The target is an acetyltransferase from Staphylococcus; the sequence shown may be one domain of it.

Target sequence: MTIRCAKDNELKLINKVIPKLFKEAMMVNFDLSDASLRDMSNQLLLQGAKYYVLIEENICKGFVLIDKKTDYLEQQDYGFIYELYVFEGYRRQGFAKKLIYFVNDFFKSQHIGEVRLNVNVQNKARLLYEKVGFQERNITMSMKVVE
Starting binder, 94 residues: SERRRRALIILLFNLLRLANIVERRMRRGDSEDEILRAARRAVDALEPRVEDEEIDTFVRFLVELYRFVGGDPRLYGQIIDELVQEFYGQIARA

Modelled complex:
Amino acid sequence: MTIRCAKDNELKLINKVIPKLFKEAMMVNFDLSDASLRDMSNQLLLQGAKYYVLIEENICKGFVLIDKKTDYLEQQDYGFIYELYVFEGYRRQGFAKKLIYFVNDFFKSQHIGEVRLNVNVQNKARLLYEKVGFQERNITMSMKVVE
Amino acid sequence: SERRRRALIILLFNLLRLANIVERRMRRGDSEDEILRAARRAVDALEPRVEDEEIDTFVRFLVELYRFVGGDPRLYGQIIDELVQEFYGQIARA
Repeated sequence: MTIRCAKDNELKLINKVIPKLFKEAMMVNFDLSDASLRDMSNQLLLQGAKYYVLIEENICKGFVLIDKKTDYLEQQDYGFIYELYVFEGYRRQGFAKKLIYFVNDFFKSQHIGEVRLNVNVQNKARLLYEKVGFQERNITMSMKVVE
Repeated sequence: SERRRRALIILLFNLLRLANIVERRMRRGDSEDEILRAARRAVDALEPRVEDEEIDTFVRFLVELYRFVGGDPRLYGQIIDELVQEFYGQIARA
């Protein structure tokens, strides 16, 4: 098993799934081109974010998009996970956990002591994040306005 | 309106691109009109198309944000980064 920076062939695989992920998550009910749906990820790459891929038995099983950021209000650097994905058919086999441990080691080697991500409370990935050691930082709460 | 909601969604997918155009051009002293024209060119090929009015409104918000933080690229960048990070909170799959 190897986790490494994505090469052109893995980037092509990633580009096939990103538009689908955004369509499903945003519940967009009008057509957007795949190029538009990839634009945010592409701009992050131009900014310095990088894809890392998990390769096992010569198969790309999943990927993560990460970057280092600076919180000027807290006066510290942190790592951020933008995208974490395990390809269908390879889920629930510990690959997402292995990608997260790689990210922790990656930022630890750069003397960065915190890794952050955002996740909607209804997203089941939250349960995995809690299991591997993520803790809540900020919570947006809502209450229905009764009559 | 549904037209304005649709335009906003499209422009949010292009938030980082547009925010970078604003930051770069404000730093070099471009006029607001030059920035609006650059933003329109940057999204001209989008499908579906976004009307210039909607692009201008969105981009003027980014220009106002840059001015509000006194042209500090670190504070501007942090606010944009946090908006992008929130955007990604909706899509994670593991």

Every structure and every effect on binding described here was computed with a structure prediction model; nothing was measured.

The first reference is the starting binder itself. Is predicted binding lost with Q85L and F87L, made together?

Result: Yes, binding is predicted to decline, and by a wide margin, so the reference stands. In the reference, Gln85 on the binder's helix 4 hydrogen-bonds to the target's Tyr78, packs against Phe80, and uses its backbone to hydrogen-bond to Asn118. Phe87, on the same helix, packs against the target's Met40. The edited complex isn't placed confidently enough to read new contacts. Leucine cannot replace the side-chain hydrogen bond of Gln85, which may contribute, but the two edits can't be separated.

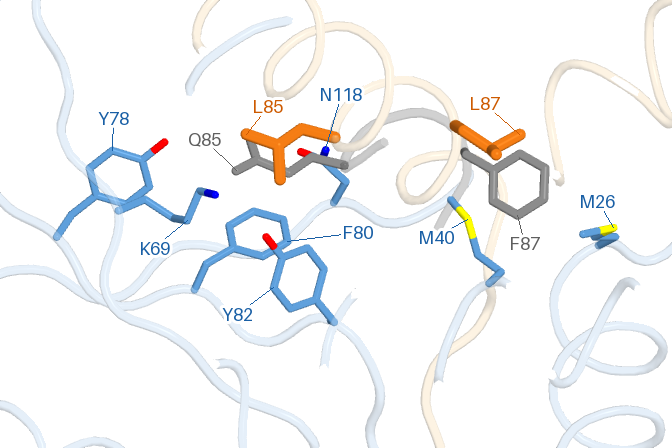
Close-up of Q85L and F87L, old side chains gray, new ones orange and target residues blue, including Met40, Tyr78, Phe80 and Asn118. Here and below, any dashes link polar atoms that lie close in one sampled model; only those that persist from model to model count as bonds in the text.

Predict the outcome of D81E plus Y88Q on complex formation with the target.

Result: Complex formation is predicted to be strongly disfavoured, and neither edit is kept. On helix 4, Asp81 forms a salt bridge with the target's Lys69; Glu81 keeps it and adds packing and a hydrogen bond to Tyr82. Tyr88 packs among the target's Phe22, Met40, Leu44, Tyr82 and Glu83 and hydrogen-bonds to Ser41 and Glu83, whereas Gln88 only grazes this group. Losing the aromatic ring is the likelier reason, though the edits were made together.

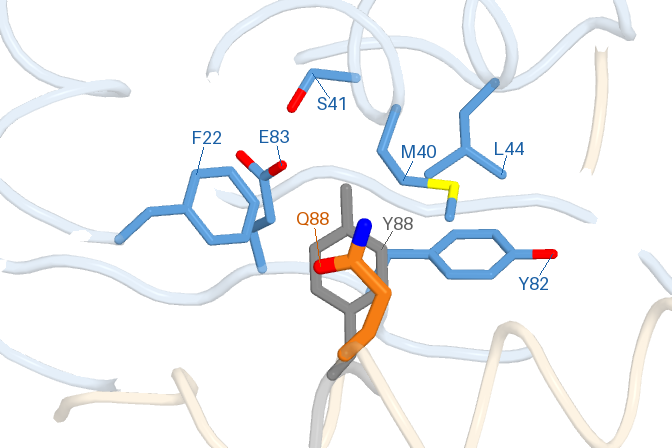
Close-up of Y88Q with the target's Phe22, Met40, Ser41, Leu44, Tyr82 and Glu83.

Would the D44H and E86D variant be preferred over the reference for engaging the target?

Result: Yes, it is predicted to bind better, by a clear margin, and both edits carry forward into a new reference. Residue 44, on helix 2, has no steady target contact as aspartate or as histidine. On helix 4, Glu86 merely brushes the target's Asn118, while Asp86 hydrogen-bonds to it. Elsewhere, the binder's Leu46 gains a backbone hydrogen bond to Ser33, but Glu47 loses its own backbone pairing there. With gains and losses mixed, the contacts don't settle the cause.

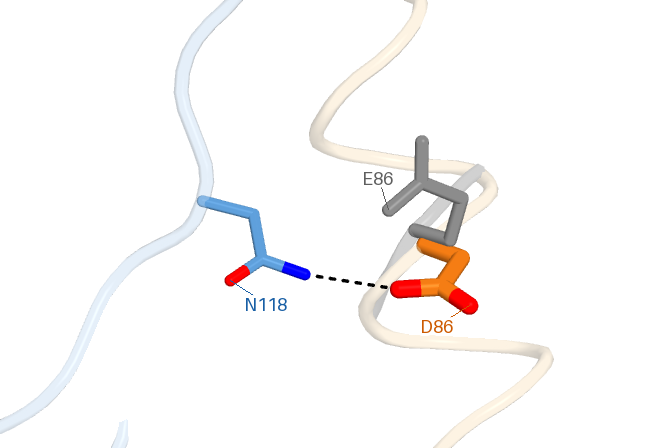
Close-up of E86D with the target's Asn118.

True or false: Y88V with G89H would boost the binder's predicted affinity for the target.

Result: False; predicted affinity goes down sharply, and the reference is unchanged. Val88 still packs on the target's Phe22, Met40 and Tyr82, but the contacts of Tyr88 with Leu44 and Glu83 and its hydrogen bonds to Ser41 and Glu83 disappear. Next door, the backbone of Gly89 pairs with the backbone of Asn120; His89 packs on Asn120 without that pairing. Valine is smaller and has no hydroxyl, a plausible part of the loss, but the effect of G89H isn't isolated.

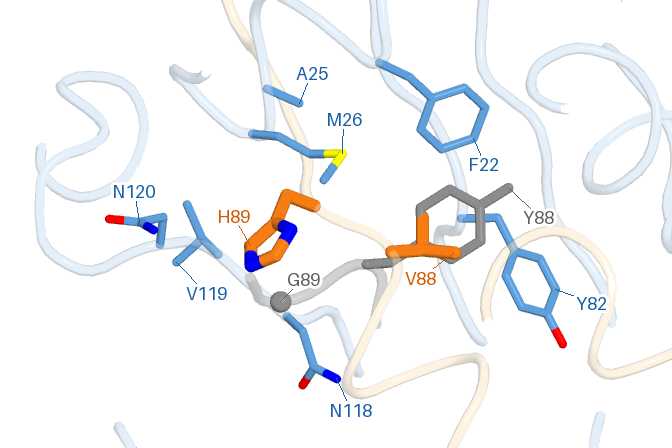
Close-up of Y88V and G89H with target residues including Phe22, Tyr82, Asn118 and Asn120.

Would you be able to tell me whether R17T and R93Q damage the predicted interface between this binder and the target?

Result: No, binding is predicted to hold at about the same level, so the reference keeps both arginines. On helix 1, Arg17 forms a salt bridge with the target's Asp39 and packs on it and Gln43. Thr17 instead hydrogen-bonds to both and still packs on Gln43. In the binder's last loop, residue 93 makes only light contacts either way. Threonine's polar group may partly make up for the lost charge.

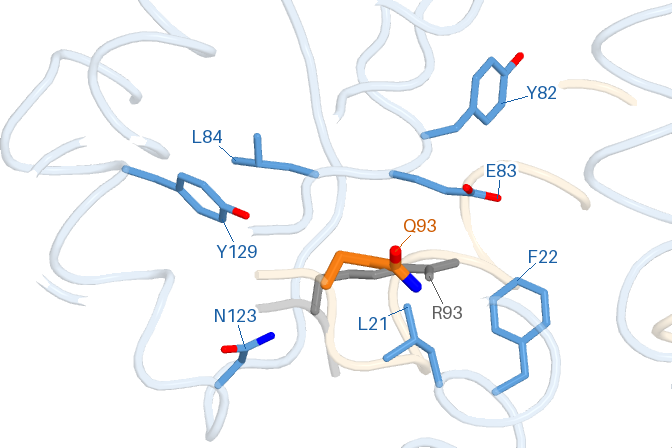
Close-up of R93Q with target residues including Phe22, Tyr82, Leu84, Asn123 and Tyr129.

Say whether L12Q and L46N, introduced together, raise predicted binding.

Result: They do, by a clear margin in the model, and both join the reference. Residue 12, on helix 1, only skims the target's Met40 before and after. On helix 2, Asn46 keeps the backbone hydrogen bond to Ser33 and the packing on Ala35, but gives up the packing that Leu46 had on Asp39. Phe13, unedited on helix 1, gains packing on Met26 and Ser36. The direct contacts of the two edited residues don't explain the improvement.

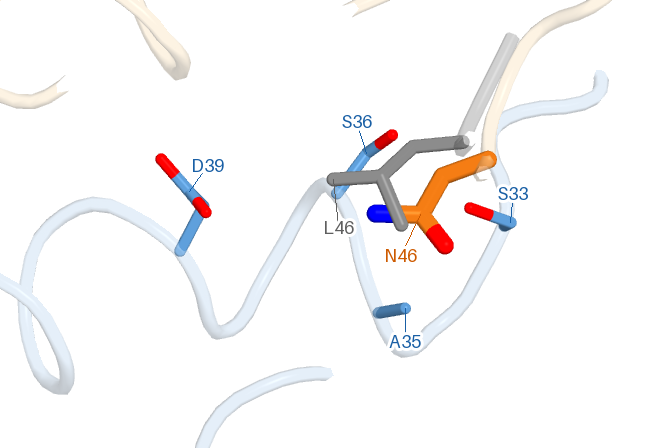
Close-up of L46N with the target's Ser33, Ala35, Ser36 and Asp39.

Is predicted binding lost with F13L and D86T?

Result: No, it is predicted to be preserved, roughly level with the reference, which stays as it is. Phe13 packs on the target's Phe22, Met26, Leu32, Ser36 and Leu37; Leu13 keeps only Phe22 and Met26. Residue 86 barely meets Asn118 as aspartate or threonine. Meanwhile, the binder's Ile9 gains packing on Val28 and Phe87 on Met26. Leucine is smaller but still hydrophobic, which may be enough here.

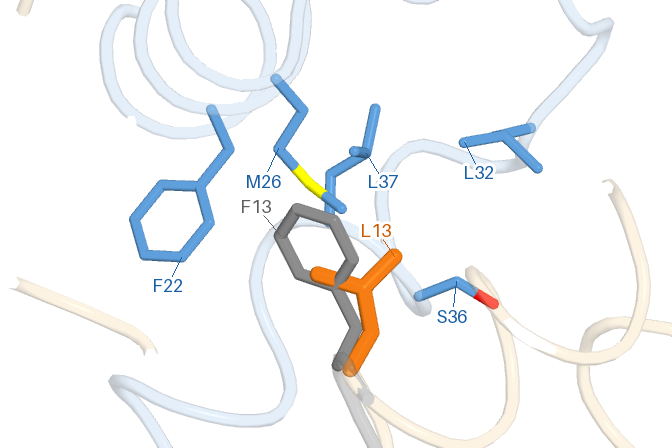
Close-up of F13L with the target's Phe22, Met26, Leu32, Ser36 and Leu37.

Predict the outcome of R6L plus Y88L on complex formation with the target.

Result: Complex formation is predicted to be heavily disfavoured, and the reference stands. On helix 1, the side chain of Arg6 hydrogen-bonds to the backbone of the target's Asp31 and packs on Phe30; Leu6 packs on Phe30 and Leu32 without the hydrogen bond. Leu88 retains packing on Phe22, Met40 and Tyr82, but loses Leu44, Glu83 and the hydrogen bond that Tyr88 makes to Glu83. Leucine is hydrophobic but has neither ring nor hydroxyl, so hydrophobicity alone may not suffice at 88. The share due to R6L is unknown.

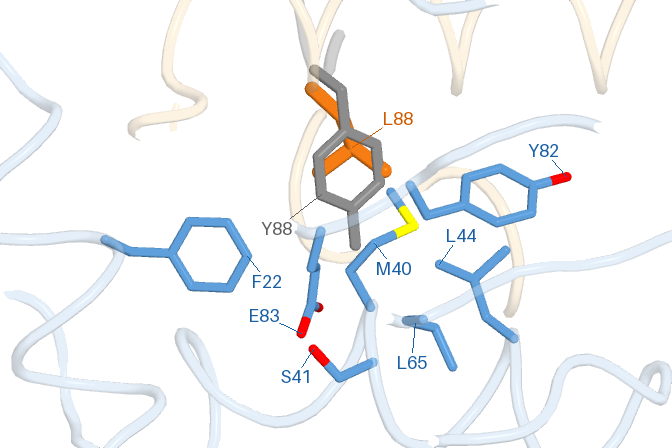
Close-up of Y88L with target residues including Phe22, Met40, Leu44, Tyr82 and Glu83.

Would the L16E and G89D variant be preferred over the reference for engaging the target?

Result: No, the reference is predicted to bind far better. On helix 1, Leu16 packs on the target's Met40, Gln43 and Leu44, while the backbone of Gly89 on helix 4 pairs with that of Asn120. The model doesn't settle on a reliable placement for the variant, so its contacts can't be compared. A negative charge suits the neighbourhood of Met40 and Leu44 poorly, which may be part of the problem.

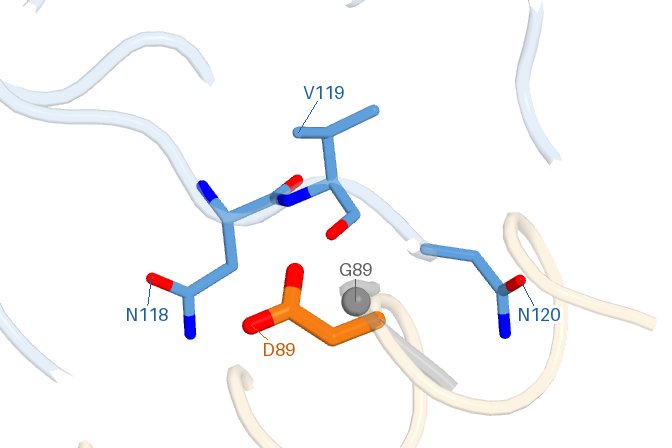
Close-up of G89D, with the variant laid onto the earlier design's pose, and the target's Asn118, Val119 and Asn120.

True or false: L16D with N20L would boost the binder's predicted affinity for the target.

Result: False; predicted affinity drops a long way, and neither edit is retained. Asp16 packs on the target's Gln43 and hydrogen-bonds to Gln47, but the packing on Met40 and Leu44 is gone. Further along helix 1, Asn20 only touches Gln43 lightly, and Leu20 has no steady contact. Since position 20 contributes little directly, the likelier cause is the exchange of a hydrophobic side chain for a charged one at 16.

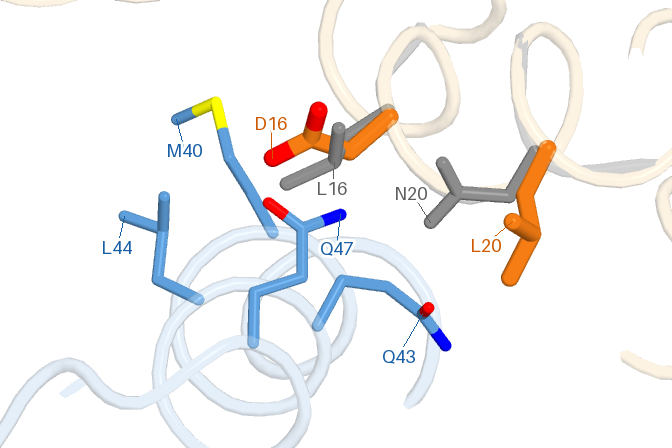
Close-up of L16D and N20L with the target's Met40, Gln43, Leu44 and Gln47.

Would you be able to tell me whether L16Q and Y88Q damage the predicted interface between this binder and the target?

Result: Yes, binding is predicted to suffer badly, and the reference remains. Gln16 packs on the target's Gln43 and Gln47 rather than on Met40 and Leu44. Gln88 packs on Met40 and Tyr82, but loses Phe22, Leu44, Glu83 and the hydrogen bond to Glu83. Both edits replace a largely hydrophobic contact surface with a polar one, a plausible reason for the drop, although their shares can't be told apart.

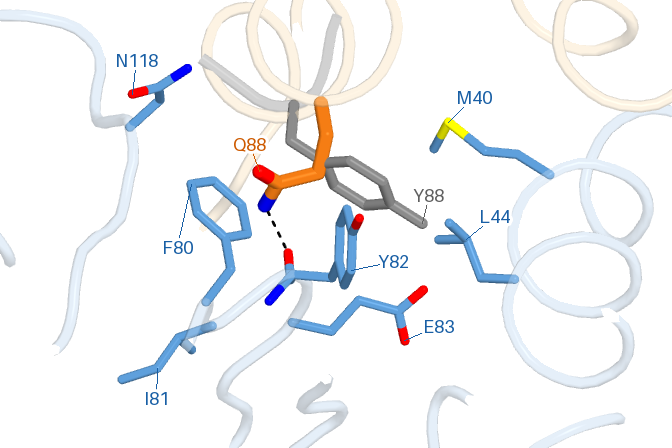
Close-up of Y88Q with target residues including Met40, Leu44, Phe80, Tyr82 and Glu83.

Say whether R74Y and Y88E, as a pair, raise predicted binding.

Result: They don't; they lower it greatly in the model, so the reference is kept. On helix 4, Arg74 packs on the target's Tyr72, and Tyr88 packs in its usual group and hydrogen-bonds to Glu83. The edited complex has no trustworthy placement from which to read new contacts. Glutamate at 88 would bring a negative charge towards the target's Glu83, so repulsion is a reasonable suspicion, but R74Y isn't tested separately.

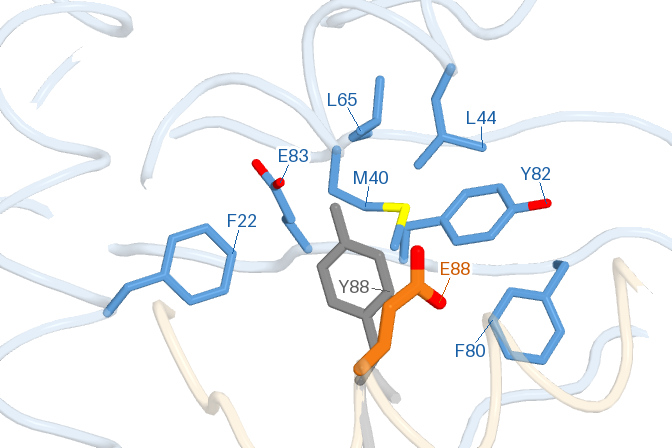
Close-up of Y88E, with the variant laid onto the earlier design's pose, and target residues including Phe22, Met40, Tyr82 and Glu83.

Is predicted binding lost with R5F and R74L?

Result: No, it is predicted to hold at about the reference's level, and the reference doesn't change. At the start of helix 1, Arg5 lightly touches the target's Phe30, whereas Phe5 packs on both Val28 and Phe30. On helix 4, Leu74 packs on Tyr72 just as Arg74 does. The extra aromatic packing at position 5 brings no visible overall gain, and the contacts don't say why.

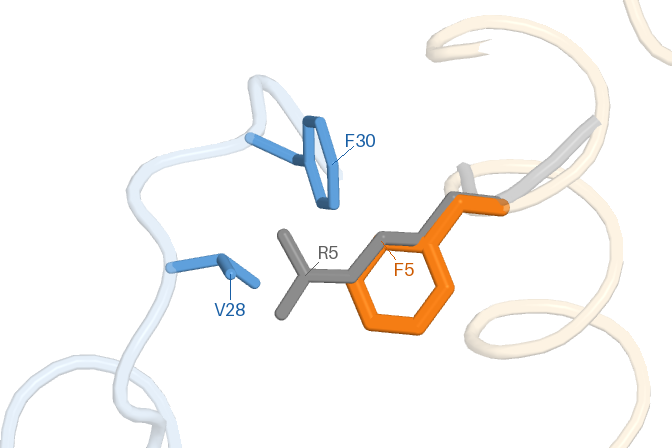
Close-up of R5F with the target's Val28 and Phe30.

Predict the outcome of Q85R plus Y88H on complex formation with the target.

Result: Complex formation is predicted to be strongly disfavoured, and both edits are dropped. Arg85 keeps the hydrogen bonds to Tyr78 and Asn118 and the packing on Phe80, and adds packing on Lys69 and Tyr82. His88 keeps all the listed contacts of Tyr88, including the hydrogen bond to Glu83. Contact lists alone therefore don't account for the fall. One possible factor is repulsion between Arg85 and the target's Lys69, both positively charged.

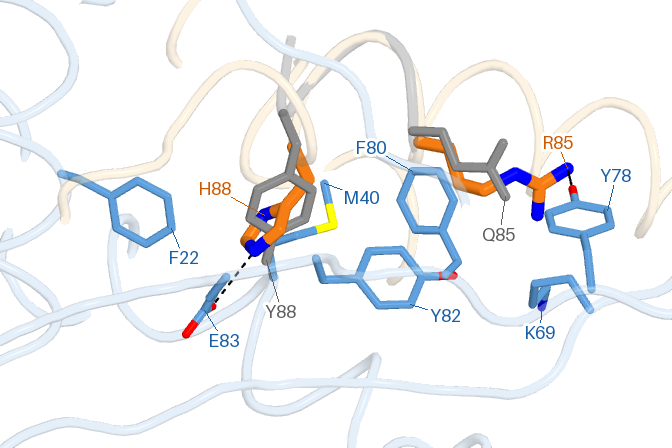
Close-up of Y88H and Q85R with target residues including Phe22, Lys69, Tyr78, Tyr82 and Glu83.

Would the L16N and G89D variant be preferred over the reference for engaging the target?

Result: No, the reference is predicted to bind much better. Asn16 only skims the target's Gln43 and Gln47, losing the packing of Leu16 on Met40 and Leu44. Asp89 packs on Phe80 and forms a backbone hydrogen bond to Asn118, in place of Gly89's backbone pairing with Asn120. Asparagine is smaller and polar, a poor stand-in for leucine here, but G89D may also contribute.

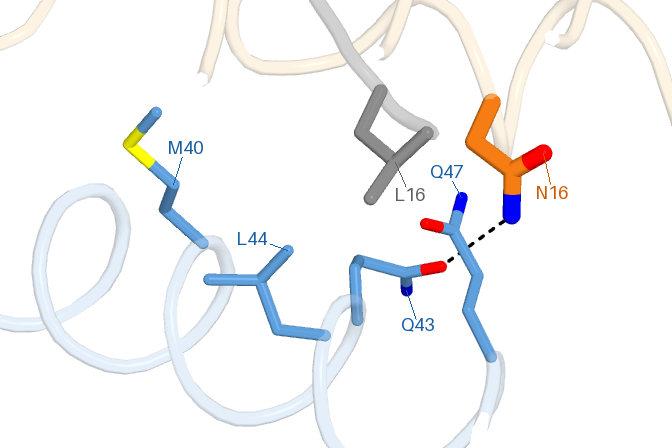
Close-up of L16N with the target's Met40, Gln43, Leu44 and Gln47.

True or false: I9L with N14M would boost the binder's predicted affinity for the target.

Result: True, predicted affinity goes up by a clear margin, and both edits enter the reference. On helix 1, Ile9 packs on the target's Met26 and Phe30, while Leu9 packs on Met26 and Leu32. Asn14 hardly touches Asp39; Met14 packs on it. Phe13 also gains a backbone-to-backbone hydrogen bond with Met40, while the binder's Arg49 loses a salt bridge with Asp31. Methionine's greater length may help it reach Asp39, but the gain belongs to the pair.

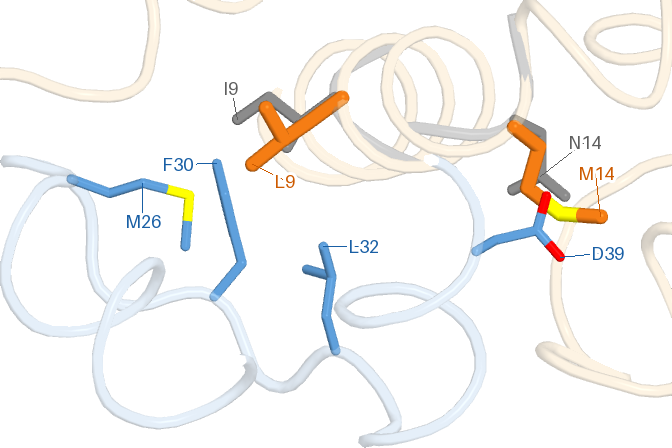
Close-up of I9L and N14M with the target's Met26, Phe30, Leu32 and Asp39.

Would you be able to tell me whether E47D and D81E damage the predicted interface between this binder and the target?

Result: No, binding is predicted to hold, about level with the reference, which is left unchanged. In the loop after helix 2, the side chain of Glu47 hydrogen-bonds to the target's Ser33 and Ser36; the shorter Asp47 only grazes them. On helix 4, Glu81 keeps the salt bridge to Lys69 and adds packing and a hydrogen bond to Tyr82. That gain may offset the loss at 47, though this is only an inference.

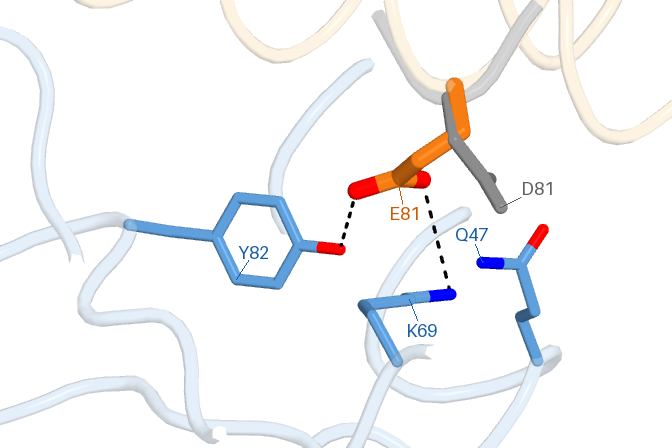
Close-up of D81E with the target's Gln47, Lys69 and Tyr82.

The best design overall is the reference after this last round. It carries I9L, L12Q, N14M, D44H, L46N and E86D, and is predicted to be far better than the starting binder.

Final binder: SERRRRALLILQFMLLRLANIVERRMRRGDSEDEILRAARRAVHANEPRVEDEEIDTFVRFLVELYRFVGGDPRLYGQIIDELVQDFYGQIARA

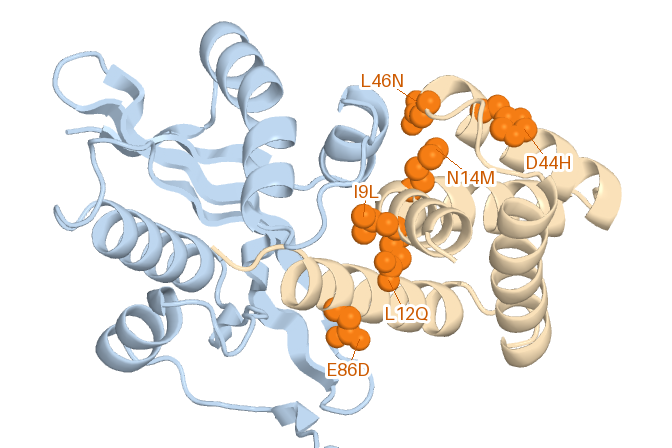
The whole final complex, target pale blue and binder pale orange, with the side chains that differ from the start as orange spheres.

What does this target want from a binder? The predictions favor two helices, 1 and 4, meeting a largely hydrophobic patch around the target's Phe22, Met40, Leu44 and Tyr82. Position 16 appears to need a hydrophobic side chain such as leucine: aspartate, glutamate, asparagine and glutamine all coincide with large losses. Position 88 favors tyrosine, which combines a ring with a hydroxyl; valine, leucine, glutamine, glutamate and even histidine all accompany steep declines. Each of these edits had a partner, so the pattern is stronger than any single round.

Gln85 is best kept, since leucine and arginine both appear in much weaker variants, and Gly89 is safer left alone, though neither position was tested by itself. Position 13 seems to accept phenylalanine or leucine, and position 81 wants a negative charge facing Lys69, with aspartate and glutamate both usable. Positions 5, 17, 74 and 93 look tolerant of the changes tried. The main things to avoid are polar or charged groups at 16, and at 88 any loss of tyrosine, especially to a negative charge near Glu83.